# A minibinder against a MarR-family regulator

The target is a DNA-binding transcriptional regulator of the MarR family from Actinomycetota, possibly one domain of the full protein.

Target sequence: MTVLRDEGLTVEELTVWRMLRRAQVRITRHLEAELLVAHDLPLASYEVLLQLAESPGRRLRMNDLAGRVLLSRSGLTRLIDRLQRDGLVAREACADDARGLFAVLTEAGETRLAEATPTYLRGIRAQFLDVLNAGEIGQIRAMLGRLDLTGAP

The starting design was a helical minibinder of 70 residues: GYSEEDFDDPDAFEDIKEELGKAFKKFKKENPGKKELIEILKKLLKAMIIADEASTRKEIYDLFKKKASQ

Predicted complex (target, then binder):
């Protein structure tokens, strides 16, 4: 704790930073626990299905998908292999690139995503949003928006 | 089995989570009348995911596997 204070951060600033890191870890662990017990679906798997469902044609190039999830390229490849074995995702060759592949959401994957989504949303409420009022939610959105965490328009 | 270090390795831990999730789903399907044991396994799976330390995760994993074999 005190090791970092003399380097230009206040105790309050360090506390906020550490709380943010801990909150992310705890929220995601609890959310994943609920997804696994209810749907046999790890959080990273759910997020891949969601990214595909939100993309045009329900597909993304493997490189684009890797940029959207917090996994290494090898970790993503292993995850896609598991999803393909379960019938939730397919691989398709890119028409203009013999070495390029799309990850494509299957009908079964879309069904699995729809079934898991209520659990996912309840988890976000239970672990994060329910401790905040509407004003606080607006403040957090504004504060995080200053960090430019996405390239979205 | 898995070694304790596997429970701190992100890639290996993803495999462990997948294994136990599938095992729990299979156990529920094959043993619908064992409601108390299903609740125990559910709590163990959640606890493993939530735990901070690899040693704790491994102990819970081992207990899950033992209970699921009953």
């Amino acid at each position: 704790m005190t090791v970092l204070r003399d380097e230009g951060l206040t105790v309050e600033e360090l506390t906020v930073w550490r709380m943010l890191r801990r909150a992310q870890v705890r929220i995601t662990r609890h959310l994943e626990a609920e997804l696994l017990v209810a749907h046999d679906l790890p959080l990273a798997s759910y997020e891949v299905l969601l990214q595909l469902a939100e993309s045009p044609g329900r597909r993304l190039r493997m490189n684009d998908l890797a940029g959207r999830v917090l996994l290494s390229r090898s970790g993503l490849t292993r995850l896609i292999d598991r999803l393909q074995r379960d019938g939730l995702v397919a691989r398709e060759a890119c028409a203009d690139d013999a070495r390029g592949l799309f990850a494509v959401l299957t009908e079964a994957g879309e069904t699995r995503l729809a079934e898991a989504t209520p659990t996912y949303l309840r988890g976000i409420r239970a672990q994060f949003l329910d401790v905040l009022n509407a004003g606080e939610i607006g403040q957090i959105r504004a504060m995080l928006g200053r960090l430019d965490l996405t390239g979205a328009p | 089995g898995y070694s304790e270090e596997d429970f701190d390795d992100p890639d290996a831990f993803e495999d462990i989570k997948e294994e136990l999730g599938k095992a729990f789903k299979k156990f529920k399907k094959e043993n619908p009348g064992k409601k108390e044991l299903i609740e125990i396994l559910k709590k163990l799976l959640k606890a493993m995911i939530i735990a901070d330390e690899a040693s704790t995760r491994k102990e819970i994993y081992d207990l899950f596997k033992k209970k699921a074999s009953q």

The site was a helical stretch of the target, where Ala33, Leu36 and Val37 formed a nonpolar patch among the charged Arg29, Glu32, Glu34 and Asp40. The binder's helices 2 and 3 lay against it, and helix 2 also reached the target's Arg78, Arg82 and Arg85.

Every structure and binding effect described here was computed, not measured. Each step was built on the running best and compared with it.

## Around the target's Leu36, Val37 and Asp40

Step 1 changed the binder's Lys42 to Ile, and the model expected binding to fall sharply. Lys42 had rested against the target's Val37 from helix 3, and the variant could not be placed reliably. Isoleucine might seem a natural partner for valine, but this position may prefer a flexible chain with a polar tip.

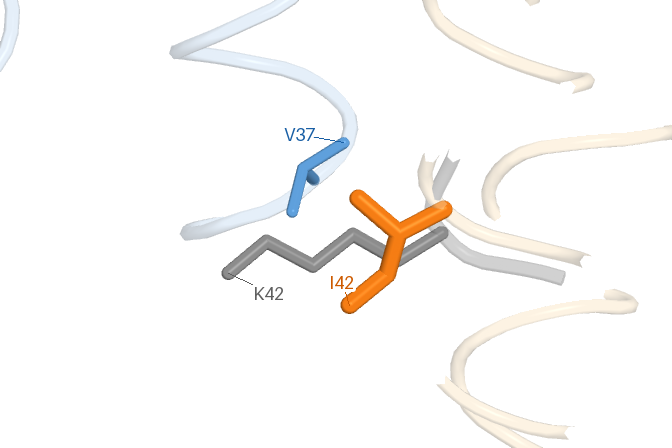
Lys42 to Ile near Val37, with the old side chain in gray, the new one in orange and target residues in blue. These views use one predicted model apiece and draw its polar contacts as dashes; only those that persist from model to model count as bonds in the text.

In step 2, the Gly21 to Val variant was predicted to gain affinity. Glycine in helix 2 had only grazed the target's Asp40, whereas valine met both Leu36 and Asp40, probably filling empty space. The binder's Lys25 and Asp52 gained salt bridges to Asp40 and Arg22, while its Lys17 and Glu18 lost some contacts. This became the running best.

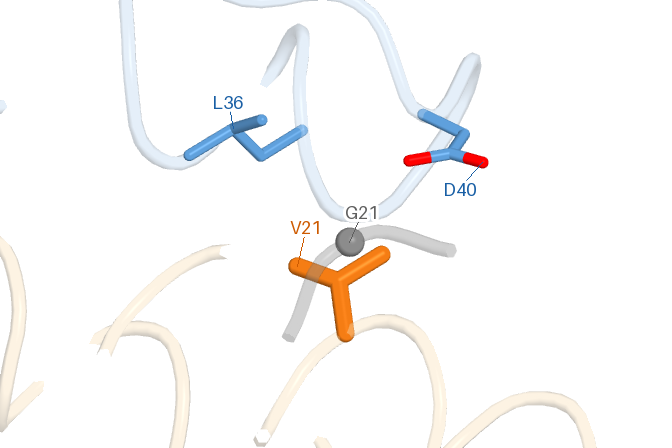
Gly21 to Val, with the target's Leu36 and Asp40.

In step 3, Lys25 to Arg likely made the binder neither tighter nor looser. Arginine still lay against the target's Asp40 but lacked lysine's salt bridge, and the link from the binder's Asp52 to Arg22 also went. Neither seemed essential, and Lys25 stayed.

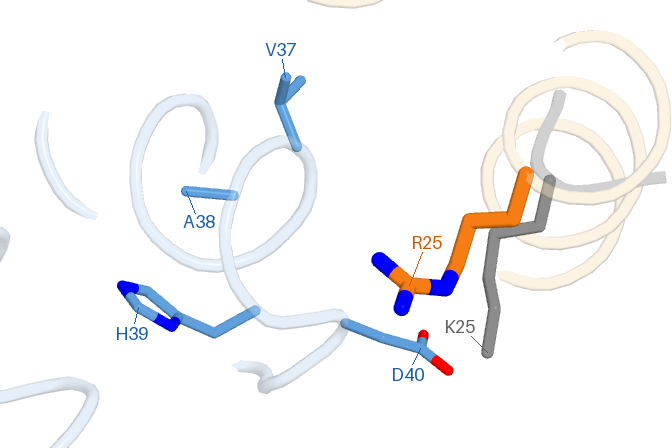
Lys25 to Arg, with the target's Val37, Ala38, His39 and Asp40.

In step 4, the binder with Lys42 to Glu and Ile49 to Val outbound the running best in the prediction. Glu42 kept the contact with the target's Val37, consistent with a flexible polar residue suiting that spot. The smaller Val49, also in helix 3, held Glu32 and Ala33 but let go of Leu36. The contacts did not explain the gain, and both replacements were carried forward.

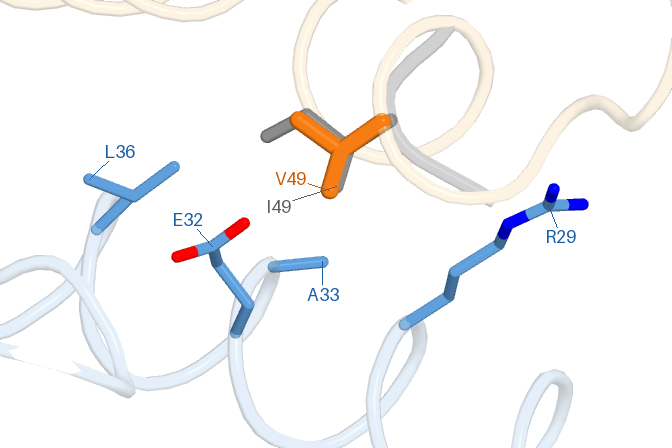
Ile49 to Val, with the target's Arg29, Glu32, Ala33 and Leu36.

Step 5 tried Lys25 to Arg on this new background, and its predicted standing was level with the running best. Again the side chain touched the target's Asp40 without the salt bridge, and it was not kept.

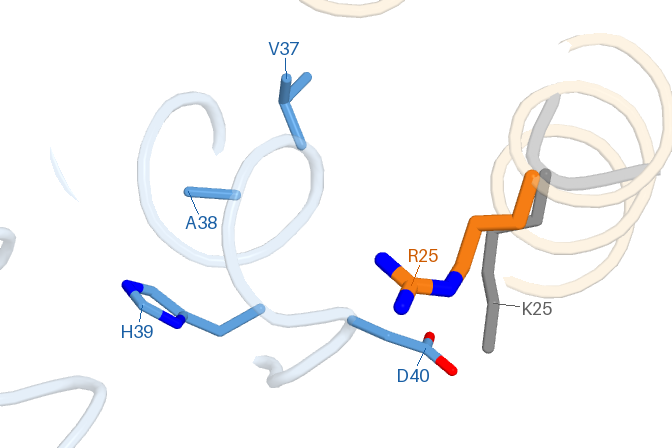
Lys25 to Arg beside the target's Val37 through Asp40.

## The binder's loop and the target's Arg29

For step 6, with Glu14 to Asn, Lys17 to Arg, Phe24 to Arg and Asp52 to Glu, the model expected binding to drop steeply. No dependable complex emerged. The replacements altered two salt-bridging residues, Lys17 opposite the target's Glu32 and Asp52 opposite its Arg29, and put a charge near Val37. Their effects could not be separated.

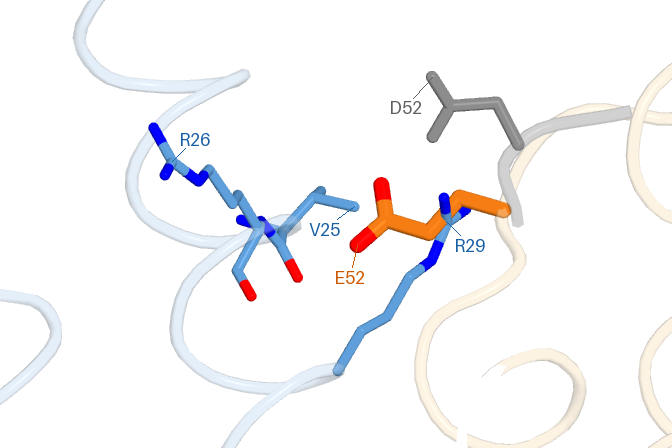
Asp52 to Glu laid onto the earlier pose, with the target's Val25, Arg26 and Arg29.

The step 7 variant, with Asp11 to Trp, Leu45 to Phe, Ile50 to Ser and Asp52 to Glu, was predicted to lose much affinity. Trp11 leaned on the target's Arg78, and Phe45 spanned Leu36 and Val37. However, Ser50 gave up isoleucine's packing on His30 and Ala33 and its backbone hydrogen bond to Arg29, while Glu52 swapped Arg29 for Arg22. Loosening this end of the interface plausibly outweighed the added packing.

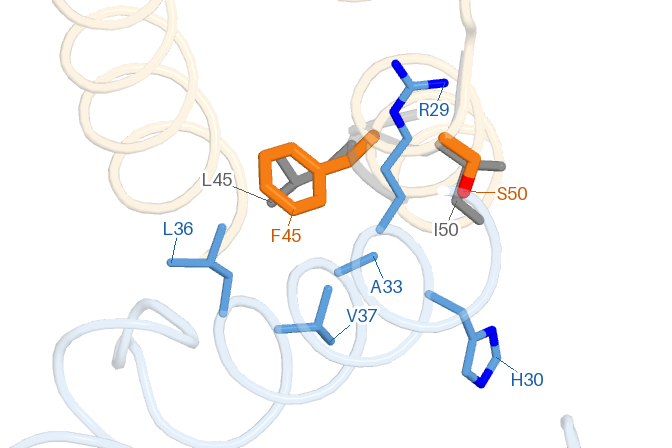
Ile50 to Ser and Leu45 to Phe, with the target's Arg29, His30, Ala33, Leu36 and Val37.

In step 8, Glu14 to Lys, Val21 to Thr, Val49 to Ile and Asp52 to Leu likely made a far looser binder. The model settled on no clear arrangement. Leucine could not replace the salt bridge to the target's Arg29, and threonine brought a hydroxyl toward Leu36; either may have contributed.

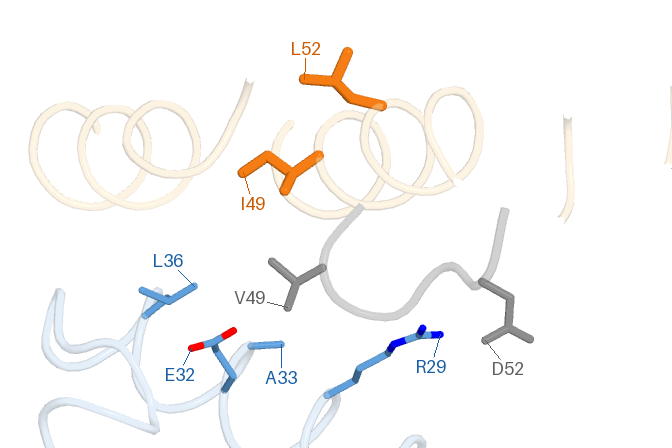
Val49 to Ile and Asp52 to Leu laid onto the earlier pose, with the target's Arg29, Glu32, Ala33 and Leu36.

## Helices 2 and 3 along the target's Glu32

In step 9, the binder with Glu14 to Arg matched the running best in predicted binding. Glutamate had sat near the target's Glu32 and arginine sat near its Arg78, apparently trading one repulsion for another. The binder's Glu18 gained a salt bridge to Arg82, and Ile50 lost its backbone bond to Arg29. Glu14 stayed.

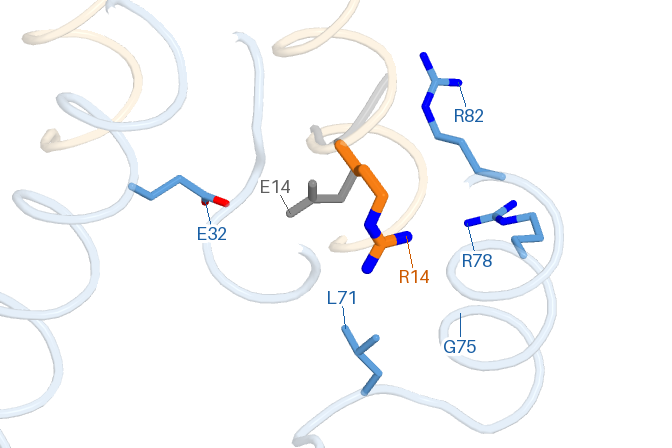
Glu14 to Arg, with the target's Glu32, Arg78 and Arg82.

Step 10 combined Glu14 to Tyr, Lys25 to Arg, Val49 to Leu and Ile50 to Val, and its predicted standing was below the running best. Tyr14 rested on the target's Arg82, Arg25 lacked the bridge to Asp40, and Leu49 exchanged Glu32 for Leu36. Val50 kept only His30, and the binder's Lys46 also left Ala33. Thinner cover over Ala33 may have been part of the cost.

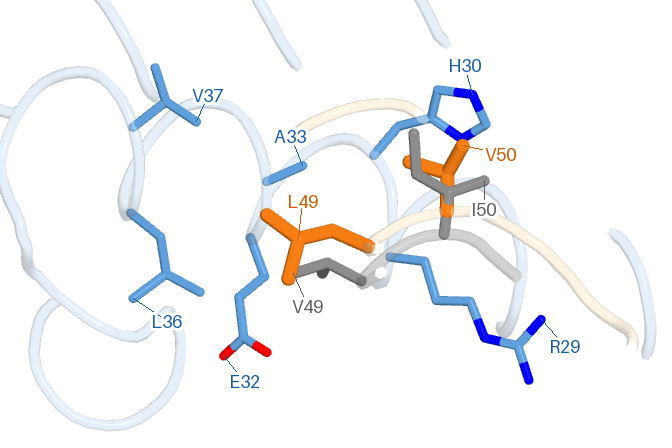
Val49 to Leu and Ile50 to Val, with the target's Arg29, His30, Glu32, Ala33, Leu36 and Val37.

For step 11, with Glu14 to Lys, Lys17 to Leu, Glu42 to Tyr and Ile50 to Gly, the model expected binding to fall a long way. The binder shifted on the target. Leu17 lay on Glu32 and Ala33 with no salt bridge, while Lys14, Tyr42 and Gly50 made only glancing contact. The binder's Glu18 ended up near the like-charged Glu32, and Leu45 left Val37. Several anchors seemed to have gone at once.

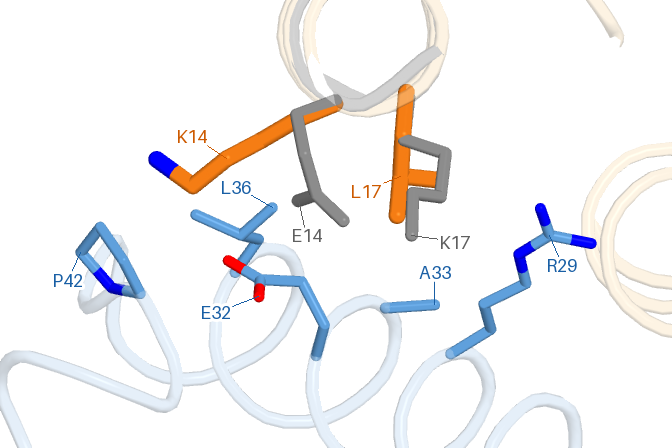
Lys17 to Leu and Glu14 to Lys, with the old binder laid onto the new pose near the target's Arg29, Glu32, Ala33 and Leu36.

## The ends and flanks of the site

In step 12, the variant with Val21 to Gly and Phe24 to Lys was predicted to lose a great deal of affinity. Its placement was uncertain. Glycine removed the side chain that had helped in step 2, and lysine replaced a ring near the target's Val37, so the nonpolar patch probably lost cover.

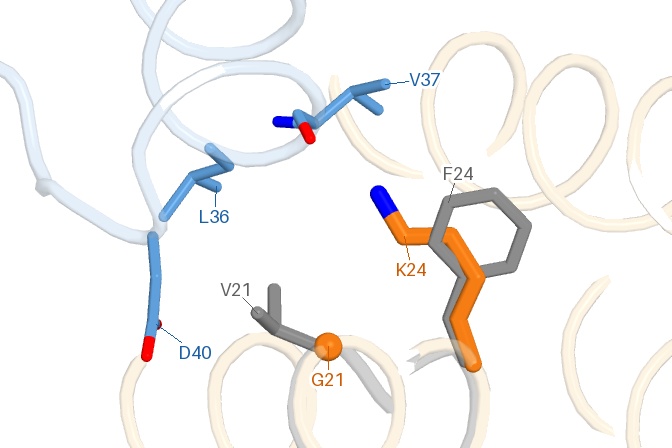
Val21 to Gly and Phe24 to Lys laid onto the earlier pose, with the target's Leu36, Val37 and Asp40.

In step 13, Asp11 to Glu with Lys25 to Arg likely left the binder about as tight as before. The longer Glu11 reached the target's Arg78, which aspartate had only brushed, and Arg25 again touched Asp40 without a salt bridge. Neither was kept.

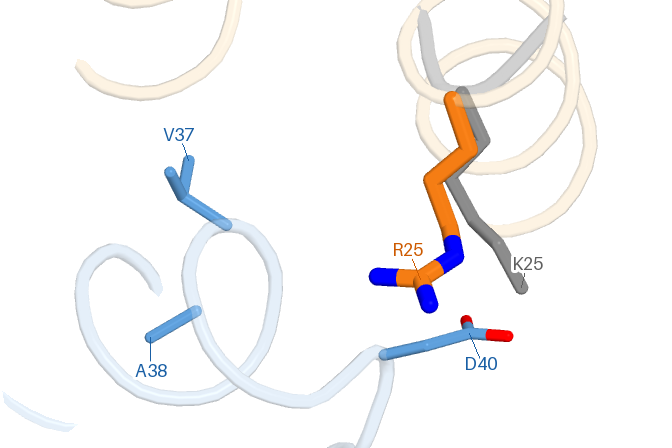
Lys25 to Arg, with the target's Val37, Ala38 and Asp40.

In step 14, the binder with Asp11 to Tyr, Lys25 to His, Ile50 to His and Ala51 to Trp was predicted to underperform the running best badly. No trustworthy pose was found. Ile50 and Ala51 had both bonded to the target's Arg29 through their backbones, and bulky rings there may have prevented so close an approach.

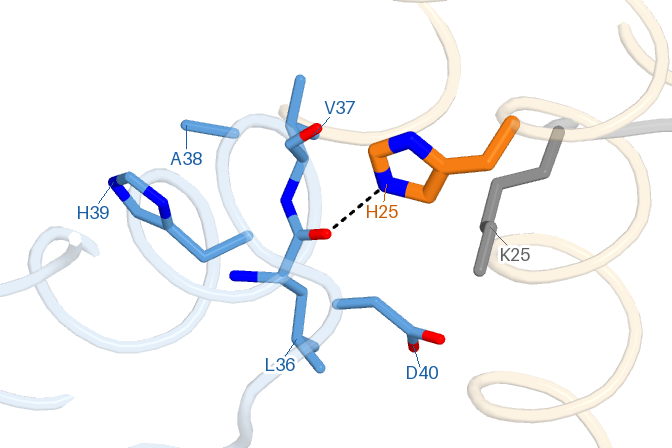
Lys25 to His, with the target's Leu36 through Asp40.

Step 15 changed Arg57 to Ile, and its predicted standing was far below the running best. This helix 4 arginine had sat near the target's Arg29, so removing it should have eased a repulsion, yet the variant had no convincing docked position. The contacts did not explain this; Arg57 may support the binder's own fold.

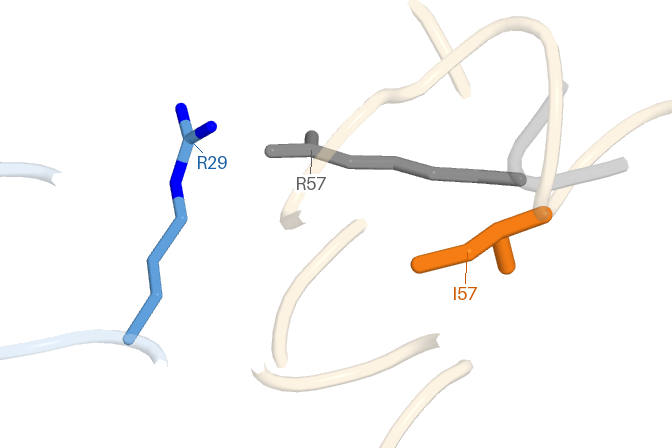
Arg57 to Ile laid onto the earlier pose, with the target's Arg29.

For Asp11 to Glu alone, in step 16, the model expected binding to hold. Glu11 formed a salt bridge with the target's Arg78, while the binder's Ile50 lost its backbone bond to Arg29. Exposed salt bridges compete with water and often add little. Asp11 stayed.

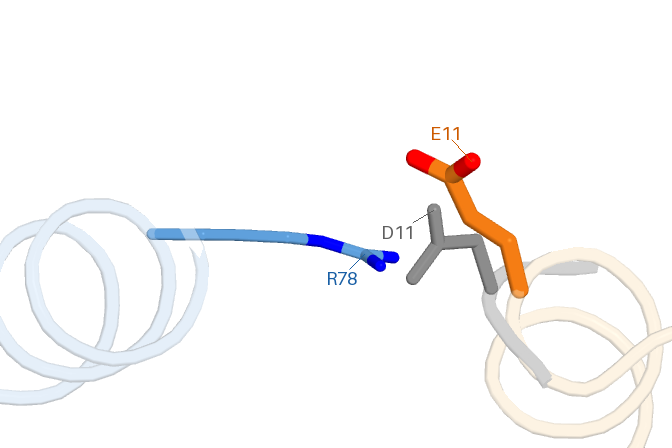
Asp11 to Glu, with the target's Arg78.

## Across the target's Val37, Pro42 and Arg82

The step 17 variant, with Glu18 to Leu, Phe24 to Tyr, Lys25 to Arg and Leu45 to Phe, was predicted to gain affinity. Leu18 packed against the target's Pro42 and Arg82, where glutamate had made little contact. Tyr24 closed on Val37, and Phe45 covered Leu36 as well as Val37. Arg25 now hydrogen-bonded to the backbone of Val37 and Ala38, and the binder's Glu14 paired with Arg82, although Val21 left Asp40.

Broader nonpolar packing was a plausible cause, but no single replacement could be credited: Arg25 had been neutral alone, and Phe45 had appeared in the unfavorable step 7. All four entered the running best.

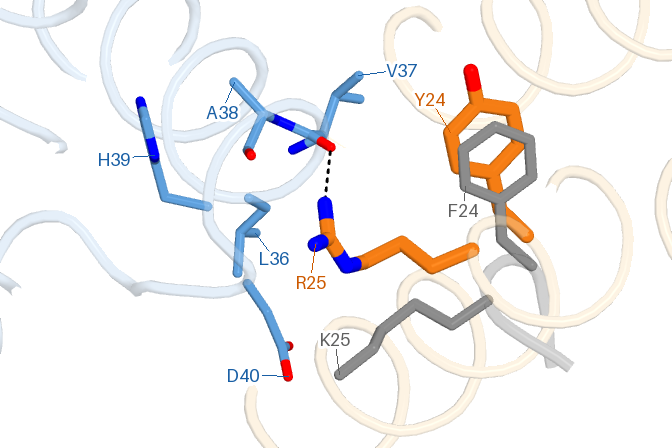
Lys25 to Arg and Phe24 to Tyr, with the target's Leu36 through Asp40.

In step 18, Glu14 to Trp, Lys17 to His, Arg25 to Glu and Ala51 to Asp likely made a much looser binder. The model could not position it with confidence. The set removed the charges that had paired with the target's Arg82 and Glu32. Glu25 also could not donate arginine's hydrogen bonds and would probably be repelled by Asp40.

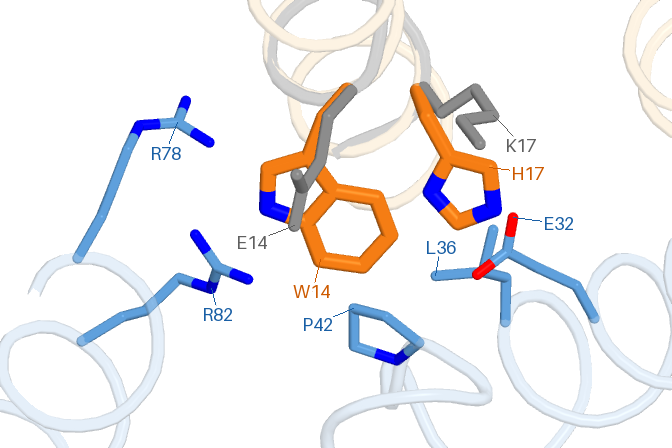
Glu14 to Trp and Lys17 to His laid onto the earlier pose, with the target's Glu32, Leu36, Arg78 and Arg82.

In step 19, the binder with Lys17 to Gln, Leu18 to Glu, Glu42 to Lys and Asp52 to Glu fell far short of the running best in predicted binding. Gln17 kept the target's Leu36 but lost the bridge to Glu32, and Glu18 gave up the packing on Pro42 and Arg82. Lys42 still met Val37, but Glu52 no longer bridged to Arg29, and Ile50's backbone bond there went too. These losses probably added up.

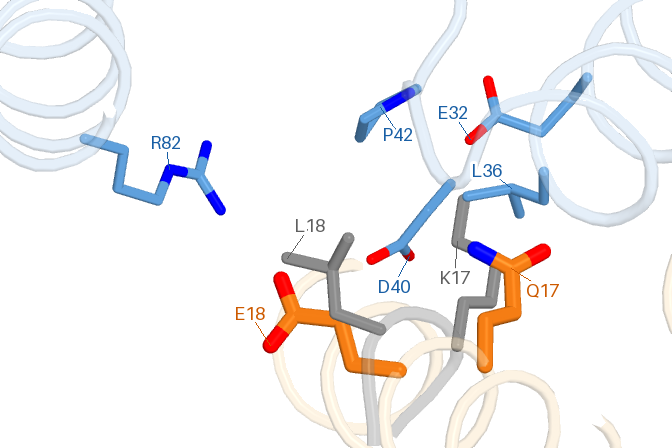
Lys17 to Gln and Leu18 to Glu, with the target's Glu32, Leu36, Pro42 and Arg82.

## What the target wants from a binder

The best design overall came from step 17 and carried Leu18, Val21, Tyr24, Arg25, Glu42, Val49 and Phe45. It was predicted to bind far better than the start, with a confidently modelled interface.

Final sequence: GYSEEDFDDPDAFEDIKLELVKAYRKFKKENPGKKELIEILEKLFKAMVIADEASTRKEIYDLFKKKASQ

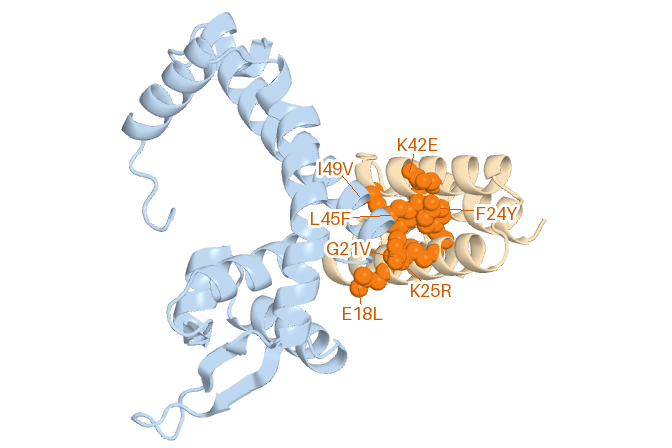
The final complex, with the target in pale blue, the binder in pale orange and side chains that differ from the start as orange spheres.

The predictions favored nonpolar cover over the middle of the site. The binder's Val21 on the target's Leu36 was the only gain isolated by a single replacement. Larger sets supported rings at binder positions 24 and 45 against Val37, a compact valine at 49 over Ala33, and leucine at 18 against Pro42 and Arg82.

Around that core, the predictions favored complementary charges. The binder's Lys17, Lys46 and Asp52 paired with the target's Glu32, Glu34 and Arg29, and its Asp11, Glu14 and Asp15 faced Arg78 and Arg82. Position 25 accepted lysine or arginine beside Asp40, and position 42 suited glutamate or lysine beside Val37. Positions 11 and 14 each tolerated a lone replacement without gain.

The clearest things to avoid were isoleucine at binder position 42 or 57, each heavily penalized on its own. Every variant that altered Lys17, Ile50, Ala51 or Asp52 was also predicted to bind worse, even with glutamate at 52. Those replacements always came with others, so keeping these four residues is a sensible precaution rather than a demonstrated requirement.